Q: The starting design is an antibody Fv aimed at a GAF domain-containing protein from Actinomycetota.

Target: MSSNSGALEAVDRILNRGGDADEVLRQVVAVLYDRVAGCSWVGISFVEGGELVLGPERGEQTARPTTIPISYDSRVVAELGVVAAGLDEESRAFLQRVALLISPHCLVGWDTRGEAWSP

Starting design: VH: QVQLQQSGPELVRPGVSVKISCKGSGYSSTLPNMHWVKQSHAKSLEWIGVFRAIRGKTNYNQKFKGRATMTVDKSSSTAYMELARLTSEDSAIYYCARVDNDQIFVGAFAYWGQGTSVTVSS VL: DIVLTQSPASLAVSLGQRATISCRASESLEYRDNDLLNWFQQKPGQPPKLLISASSKLESGVPARFIGSGSGTDFSLNIHPVEEDDTAMYFCQQSMYGKYTFGGGTKLEIK

Here is the predicted structure of the unmutated complex.
């Protein structure tokens, strides 16, 4: 079993536990930072009023990150960024899976027209 | 049609704080983000940070973290930036600025206030 | 932080000729289908004015004689023909990763 399988299970537990979207995303970022091999930084940036702004992060961003779009309903709502040495195709596919799972938590008031959102 | 009107010049002593206002008009809804930029006497420009209105959070340039505080009064459409523990190196023109919403991910400051001159003298 | 190095620091150009201002980034500014490099003009006593966004996109109300070009790490602003009203400071600015830096500026004067 790859370490990515254990990381995906940890992410799934965080999502199933639920709670405040910001806290859920902070916990996901922490899991990714701890579990992605060679990782020195993880961050999620949100689309806010047409801007991409950094939200939760862990580590130090000392190099250009690999970026994975986070889409909901066919629109990019956020971006997952990772700085990791030797990020292979399996790890990239894992990060794409994580991006899919967390996408409902990346919706903020602007996307729901101010209505409450719950996955 | 977006207009950003800033408060007037400030002359202050070292060690005090200054609070600069930026009143916005000409837009149809509360936009989430207001940026602040410093321009020193050497004409260099430095980004201070951005207030993210929807989330109620601020992202700071690390250089200004702990000294700059950004807030918004939504009822008056006025953003504020307070800079604490001023030294002569803080003498500068401070601008509020907003990104053009039509160019997603570009991050170009399309709208600027007129600037607020801050002079710190002993 | 991404460092933007502008050159020259000062430039004097005859009316009607071409002015070329360079901006070099310490790392690539490519993001999706754009280069996140913007150009500003600043006249004395005024805030910066956006001229060019995303390397080459001319802003509304800006004359077509302002031409932005370049990609990756190397960018330029060309002004042709130069007019008297073009006397100003010019700055490049980048926005990668929601972290903003500016070039040191180029002063353009008309001879």
């Amino acid at each position: 079993m790859s370490s990515n399988s254990g990381a995906l299970e940890a992410v799934d537990r965080i999502l199933n536990r639920g709670g405040d979207a910001d806290e859920v995303l902070r916990q996901v970022v922490a899991v990714l930072y701890d579990r992605v091999a060679g990782c020195s930084w993880v961050g999620i940036s949100f689309v806010e009023g047409g801007e991409l702004v950094l939200g939760p992060e862990r580590g130090e961003q000392t190099a250009r990150p690999t970026t994975i779009p986070i889409s909901y309903d066919s629109r990019v709502v956020a971006e997952l960024g990772v700085v990791a040495a030797g990020l292979d195709e399996e790890s990239r596919a894992f990060l794409q899976r994580v991006a899919l799972l967390i996408s409902p938590h990346c919706l903020v008031g602007w996307d729901t027209r101010g209505e409450a959102w719950s996955p | 049609q977006v207009q950003l009107q800033q408060s007037g010049p400030e002359l202050v002593r070292p060690g005090v704080s200054v609070k600069i206002s930026c009143k916005g008009s000409g837009y149809s809804s509360t936009l989430p983000n207001m940026h602040w930029v410093k321009q020193s006497h050497a004409k260099s420009l430095e980004w201070i940070g951005v207030f993210r209105a929807i989330r109620g959070k601020t992202n700071y340039n690390q250089k200004f973290k702990g000294r700059a505080t950004m807030t918004v009064d939504k009822s008056s459409s006025t953003a504020y930036m307070e800079l604490a523990r001023l030294t002569s190196e803080d003498s500068a023109i401070y601008y509020c600025a907003r990104v053009d919403n039509d160019q997603i991910f570009v991050g170009a400051f399309a709208y600027w206030g007129q600037g607020t001159s801050v002079t710190v003298s002993s | 932080d991404i460092v933007l190095t502008q050159s020259p620091a000062s430039l004097a150009v005859s009316l009607g000729q071409r002015a070329t201002i360079s901006c070099r980034a310490s790392e690539s500014l490519e993001y999706r289908d754009n280069d996140l490099l913007n150009w500003f003009q600043q006249k004395p006593g005024q805030p910066p004015k956006l001229l060019i966004s995303a390397s080459s996109k001319l802003e509304s109300g800006v004359p077509a004689r302002f031409i932005g070009s370049g990609s990756g790490t190397d960018f330029s602003l060309n002004i042709h023909p130069v007019e008297e009203d073009d006397t100003a400071m010019y700055f490049c600015q980048q926005s990668m990763y929601g972290k903003y830096t500016f070039g040191g500026g180029t002063k353009l004067e008309i001879k």

How does it sit?

A: Nothing here has been made or tested; all structures and binding effects are predictions. Binder residues are marked HC (heavy chain) or LC (light chain), unmarked residues are the target's, and numbering is sequential along each chain.

The heavy chain covers two target strands and the Gly49–Gly50 turn between them. HC His35 hydrogen-bonds to Glu51, while HC Arg52 and HC Arg55 form salt bridges with Glu48. The light chain reaches Leu52, Arg64, Pro65 and Glu79.

Q: The first round is HC Phe105Leu + LC Leu29Phe. HC Phe105 rests against Val47 and Leu52 and shares a backbone hydrogen bond with Gly50; LC Leu29 has no stable contact. Is it true that binding stays about equal?

A: No, predicted binding is worse, so the start remains the working design. The variant has no reliable placement, leaving the cause unclear.

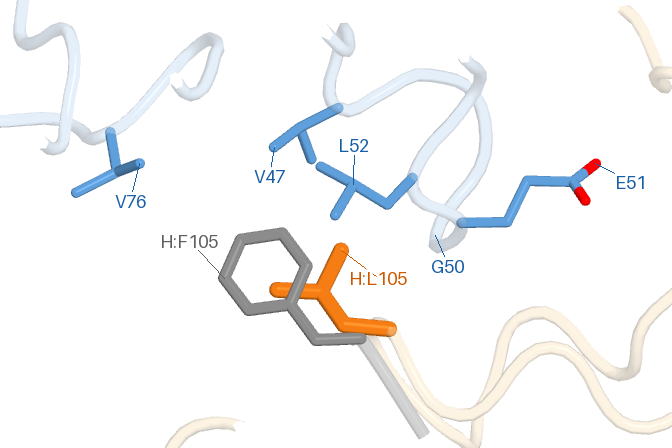
HC Phe105Leu beside Val47, Gly50 and Leu52, with the old side chain gray, the new one orange and target residues blue. In every panel, a dashed line is a polar contact in that particular model; the text goes by what most predictions agree on, which may be fewer bonds.

Q: Next is HC Asn59Met + HC Val99Arg. The asparagine hydrogen-bonds to the Leu54 backbone, and the valine lies against Glu51. Enhancing, neutral or detrimental?

A: Strongly detrimental in the prediction, and no dependable pose emerges. Methionine cannot replace that hydrogen bond, and arginine may be too large for the valine's space; either could be responsible.

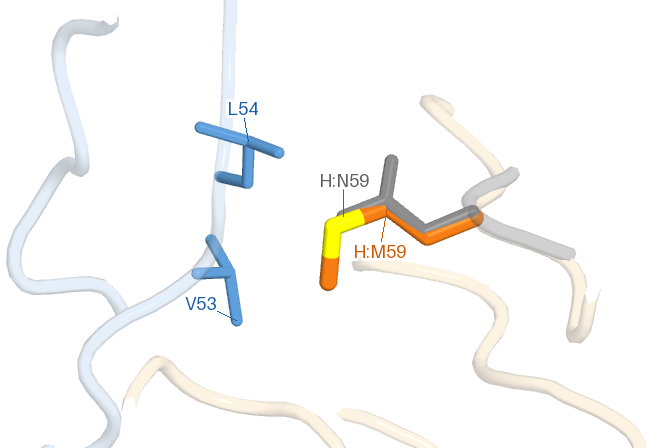
HC Asn59Met near Val53 and Leu54, with the variant laid onto the earlier design's pose.

Q: How would HC His35Arg + LC Arg32Ile alter engagement? HC His35 packs and hydrogen-bonds with Glu51, while LC Arg32 grazes Pro69, Val76 and Glu79.

A: It greatly weakens predicted engagement and leaves the pose uncertain. Arginine complements Glu51 in charge but may not fit where the compact histidine does. The light-chain change could also contribute.

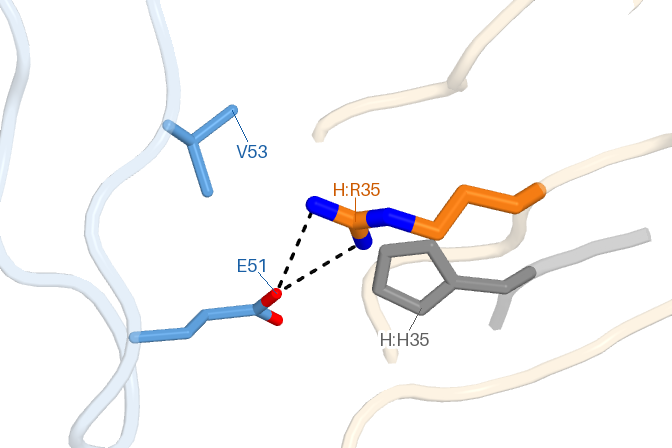
HC His35Arg beside Glu51 and Val53.

Q: Take HC Arg52Tyr + HC Ile104Val. The arginine pairs with Glu48 and touches Val53; the isoleucine only brushes Gly50. True or false: binding is about the same?

A: False. It is predicted to bind better and becomes the working design. HC Tyr52 lies against Glu51 and Val53, and HC Val104 against Val47 and Gly50. The pose shifts: HC Asn33 hydrogen-bonds to the Glu48 backbone, HC Asn101 meets Gly49, HC Lys57 takes over the Leu54 backbone bond from HC Asn59, and LC Tyr97 leaves Pro65. A closer fit around the turn plausibly outweighs the lost salt bridge, though neither change can take sole credit.

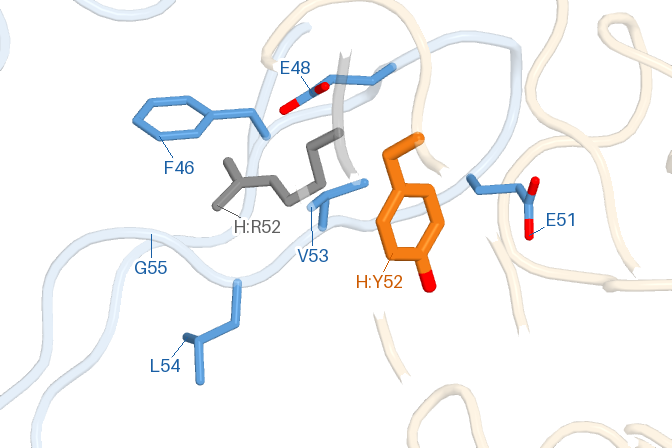
HC Arg52Tyr among Glu48, Glu51 and Val53.

Q: In this pose, LC Tyr31 touches Leu52 and hydrogen-bonds to Glu79, LC Arg32 touches Pro69 and pairs with Glu79, and LC Tyr97 hydrogen-bonds to Arg64. How would you classify LC Tyr31His + LC Arg32Tyr + LC Tyr97Gln?

A: As enhancing predicted affinity, so all three carry forward. LC His31 and LC Tyr32 both hydrogen-bond to Glu79, and the tyrosine also covers Thr67 and Pro69. LC Gln97 skims Gln61, Arg64 and Pro65, while HC Lys57 gains contact with Val53. Ring packing combined with hydrogen bonds to Glu79 may explain the gain.

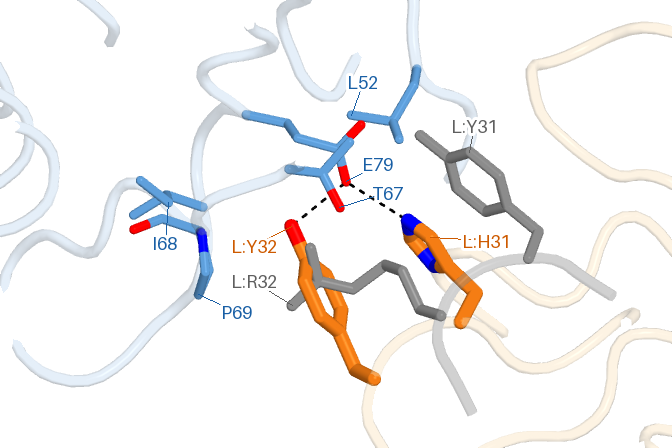
LC Tyr31His + LC Arg32Tyr near Thr67, Pro69 and Glu79.

Q: What does LC Glu27Gln + LC His31Asn do to engagement? The glutamate forms a salt bridge with Arg64, and the histidine bonds to Glu79.

A: Modelled engagement falls sharply, with no trustworthy pose. Glutamine gives up the charge, and the shorter asparagine may not reach Glu79.

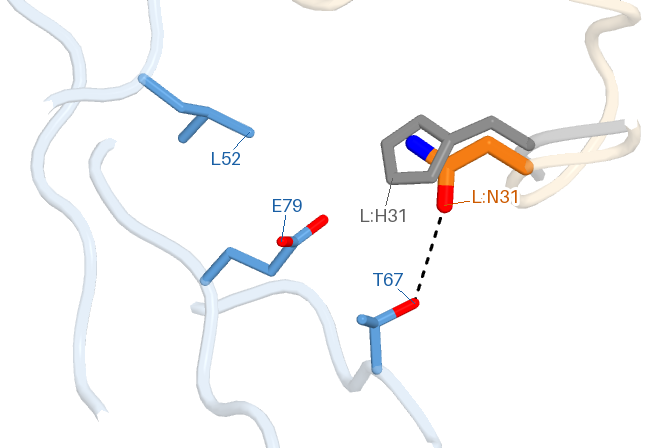
LC His31Asn near Leu52, Thr67 and Glu79.

Q: LC His31Asn + LC Tyr32Phe replaces both hydrogen-bond partners of Glu79. Does it bind about as well as the working design?

A: No, it is predicted to bind far worse. LC Asn31 bonds to Thr67 instead, and LC Phe32 contacts Thr67, Ile68, Pro69 and Glu79 but lacks the hydroxyl. Since packing survives, the lost bonds to Glu79 are the likely cost.

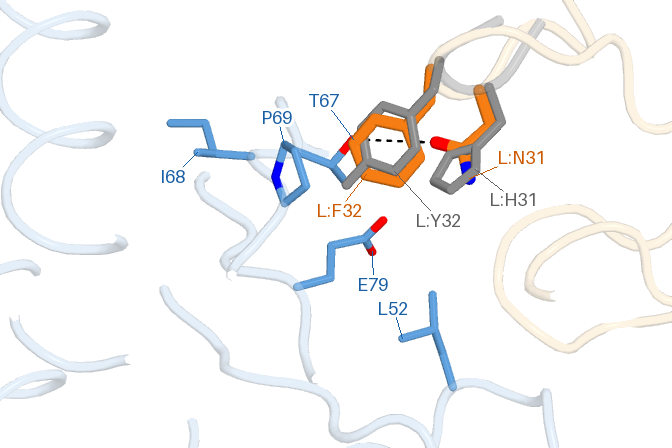
LC His31Asn + LC Tyr32Phe beside Thr67, Ile68, Pro69 and Glu79.

Q: Classify HC Tyr52Arg + HC Lys57Met + LC Glu30Asp. The tyrosine covers Glu51 and Val53, the lysine touches Val53 and bonds to the Leu54 backbone, and the glutamate grazes Arg64.

A: Highly detrimental to computed affinity, with no convincing placement. Losing the ring's packing and the lysine's contacts could loosen the hold on this strand, but the effects cannot be separated.

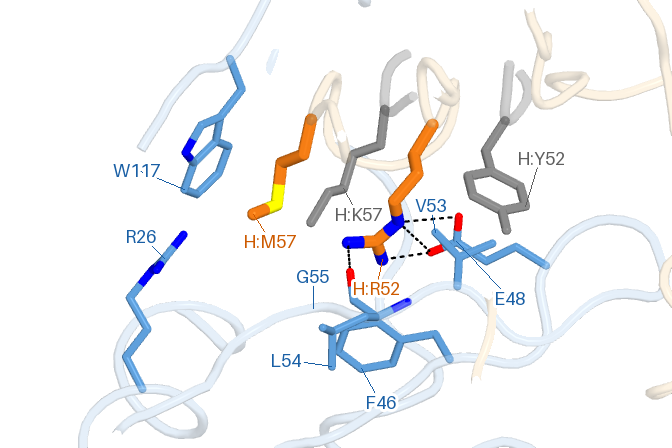
HC Tyr52Arg + HC Lys57Met near Glu48, Val53 and Leu54.

Q: How would HC Gln103Ala + LC Met96Leu affect engagement? The glutamine hardly reaches Gly50, and the methionine leans on Arg64.

A: Predicted engagement is about unchanged, and the working design stays. Both replacements keep those contacts. The LC Glu27 salt bridge and the HC Lys57 contact with Val53 disappear, suggesting neither is indispensable.

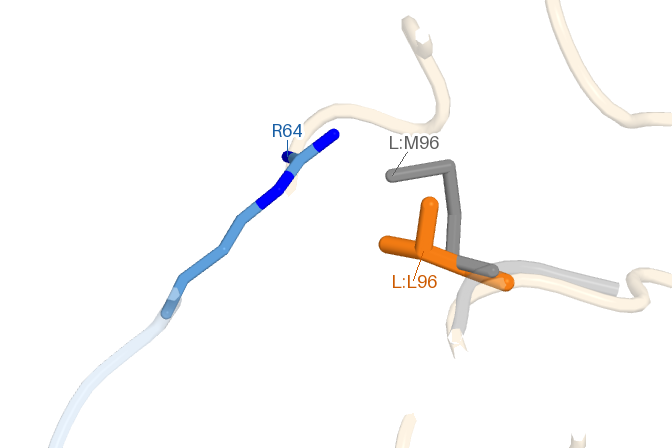
LC Met96Leu beside Arg64.

Q: In LC Glu30Trp + LC Gln97His, both old residues only brush the Arg64 area. True or false: binding is about equal?

A: False; computed binding is worse. The tryptophan makes little contact, the histidine settles against Arg64, and LC Tyr32 loses Thr67. That loss may matter, but the contacts give no clear explanation.

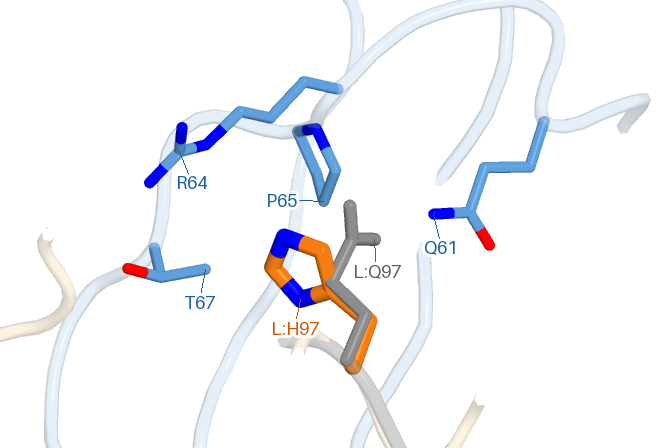
LC Gln97His among Gln61, Arg64, Pro65 and Thr67.

Q: Is LC Ser28Asn + LC Gln97Arg enhancing, neutral or detrimental? The serine's backbone bonds to Arg64, which the glutamine skims.

A: Detrimental, by prediction. The backbone bond survives, but LC Arg97 brings a positive charge close to Arg64, so repulsion is a likely cause.

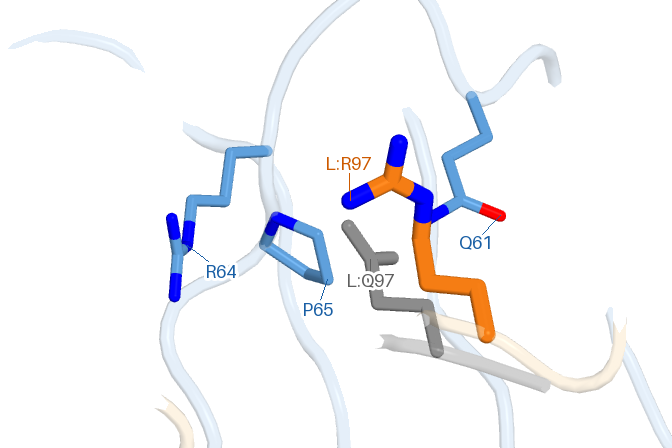
LC Gln97Arg near Gln61, Arg64 and Pro65.

Q: What happens to engagement with HC Tyr52His + LC Leu29Phe? The tyrosine rests on Glu51 and Val53; the leucine has no lasting contact.

A: It is predicted to weaken greatly. HC His52 keeps Val53 but loses Glu51, LC Phe29 grazes Arg64, and LC Tyr32 stops packing against Thr67 and Glu79. The smaller histidine may cover too little, or the phenylalanine may disturb its loop. New heavy-chain contacts around the turn do not compensate.

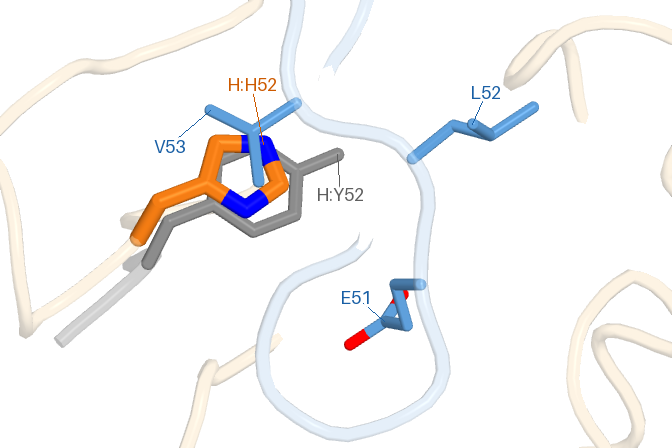
HC Tyr52His beside Glu51, Leu52 and Val53.

Q: HC Asn101Ala + LC Gln97Gly trims one side chain touching Gly49 and another brushing the Arg64 loop. Does it bind about as well as the working design?

A: Yes, about equally in the prediction, and it is not adopted. Alanine still meets Gly49, while glycine makes no stable contact. Neither original amide seems to contribute much.

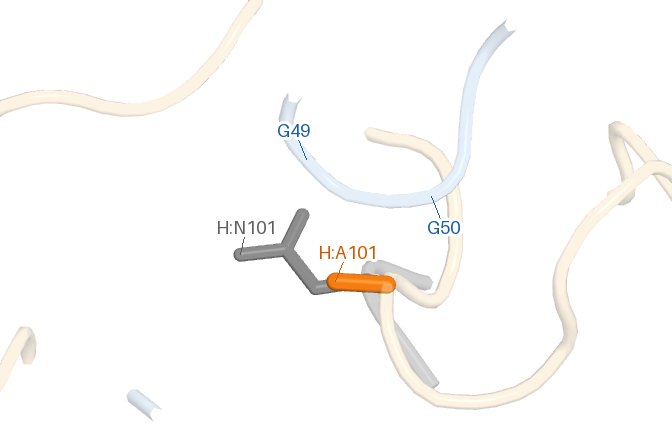
HC Asn101Ala beside Gly49 and Gly50.

Q: How would you classify HC Asn101Lys + LC Glu27Phe + LC Tyr32Phe? The asparagine meets Gly49, the glutamate pairs with Arg64, and the tyrosine covers Thr67 and Pro69 while bonding to Glu79.

A: Severely detrimental to predicted affinity. HC Lys101 still touches Gly49, but LC Phe27 loses Arg64, as does the LC Ser28 backbone, and LC Phe32 retains only Pro69. Losing polar bonds at both Arg64 and Glu79 probably hurts.

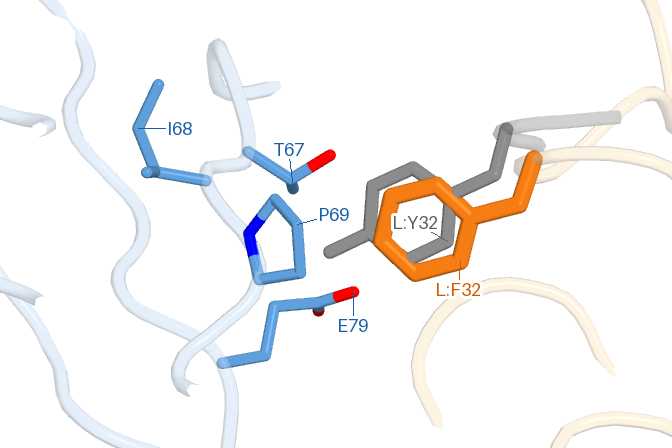
LC Tyr32Phe near Thr67, Pro69 and Glu79.

Q: How would HC Asn101Ser + HC Phe105Leu alter engagement? The asparagine touches Gly49, and the phenylalanine now lies against Leu52 and Val76.

A: It strengthens predicted engagement, and both changes are kept. HC Ser101 stays on Gly49, while HC Leu105 contacts Glu51 and Leu52 and forms a backbone-to-backbone hydrogen bond with Gly50. HC Val104 trades Val47 for Gly50, and HC Arg55 gains packing against Glu48. Smaller side chains may let the loop settle closer. The same leucine appears in the first round's losing pair, so its partner change or the shifted pose probably matters.

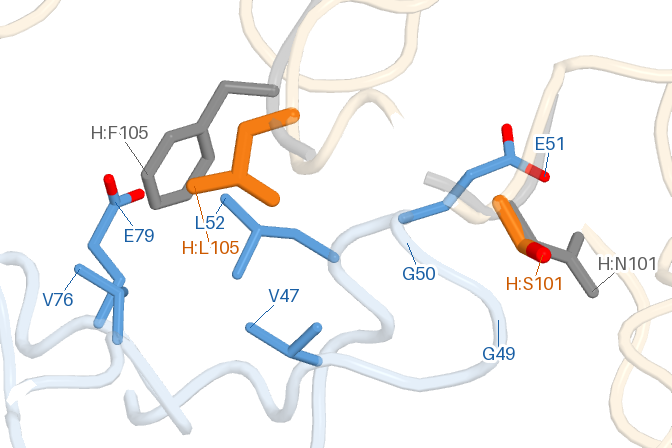
HC Asn101Ser + HC Phe105Leu around Gly49, Gly50, Glu51 and Leu52.

Q: Which design is best overall?

A: This working design: VH: QVQLQQSGPELVRPGVSVKISCKGSGYSSTLPNMHWVKQSHAKSLEWIGVFYAIRGKTNYNQKFKGRATMTVDKSSSTAYMELARLTSEDSAIYYCARVDSDQVLVGAFAYWGQGTSVTVSS VL: DIVLTQSPASLAVSLGQRATISCRASESLEHYDNDLLNWFQQKPGQPPKLLISASSKLESGVPARFIGSGSGTDFSLNIHPVEEDDTAMYFCQQSMQGKYTFGGGTKLEIK

It carries HC Arg52Tyr + HC Asn101Ser + HC Ile104Val + HC Phe105Leu + LC Tyr31His + LC Arg32Tyr + LC Tyr97Gln. It is predicted to bind far better than the start, with moderate confidence in the modelled interface.

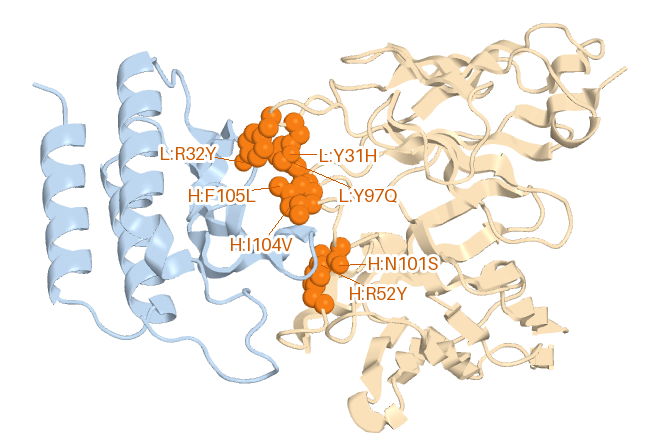
The whole final complex, with the target pale blue, the binder pale orange and side chains that differ from the start as orange spheres.

Q: What does this target want from a binder?

A: The predictions favor a close fit from Glu48 to Leu54: tyrosine at HC 52, a small residue at HC 101, valine at HC 104 and leucine at HC 105, with HC Asn33, HC His35 and LC Tyr100 hydrogen-bonding to Glu51 and HC Lys57 to the Leu54 backbone. At Glu79 they favor rings that donate hydrogen bonds, LC His31 and LC Tyr32. Arg64 is met by LC Glu27 and nearby backbone, while LC 97 can be small and neutral.

Because changes come in groups, these preferences are inferences. The predictions argue against stripping Glu79 of its partners, placing positive charge beside Arg64, replacing HC Tyr52 with arginine or histidine, and putting arginine at HC 35 or HC 99 or phenylalanine at LC 29.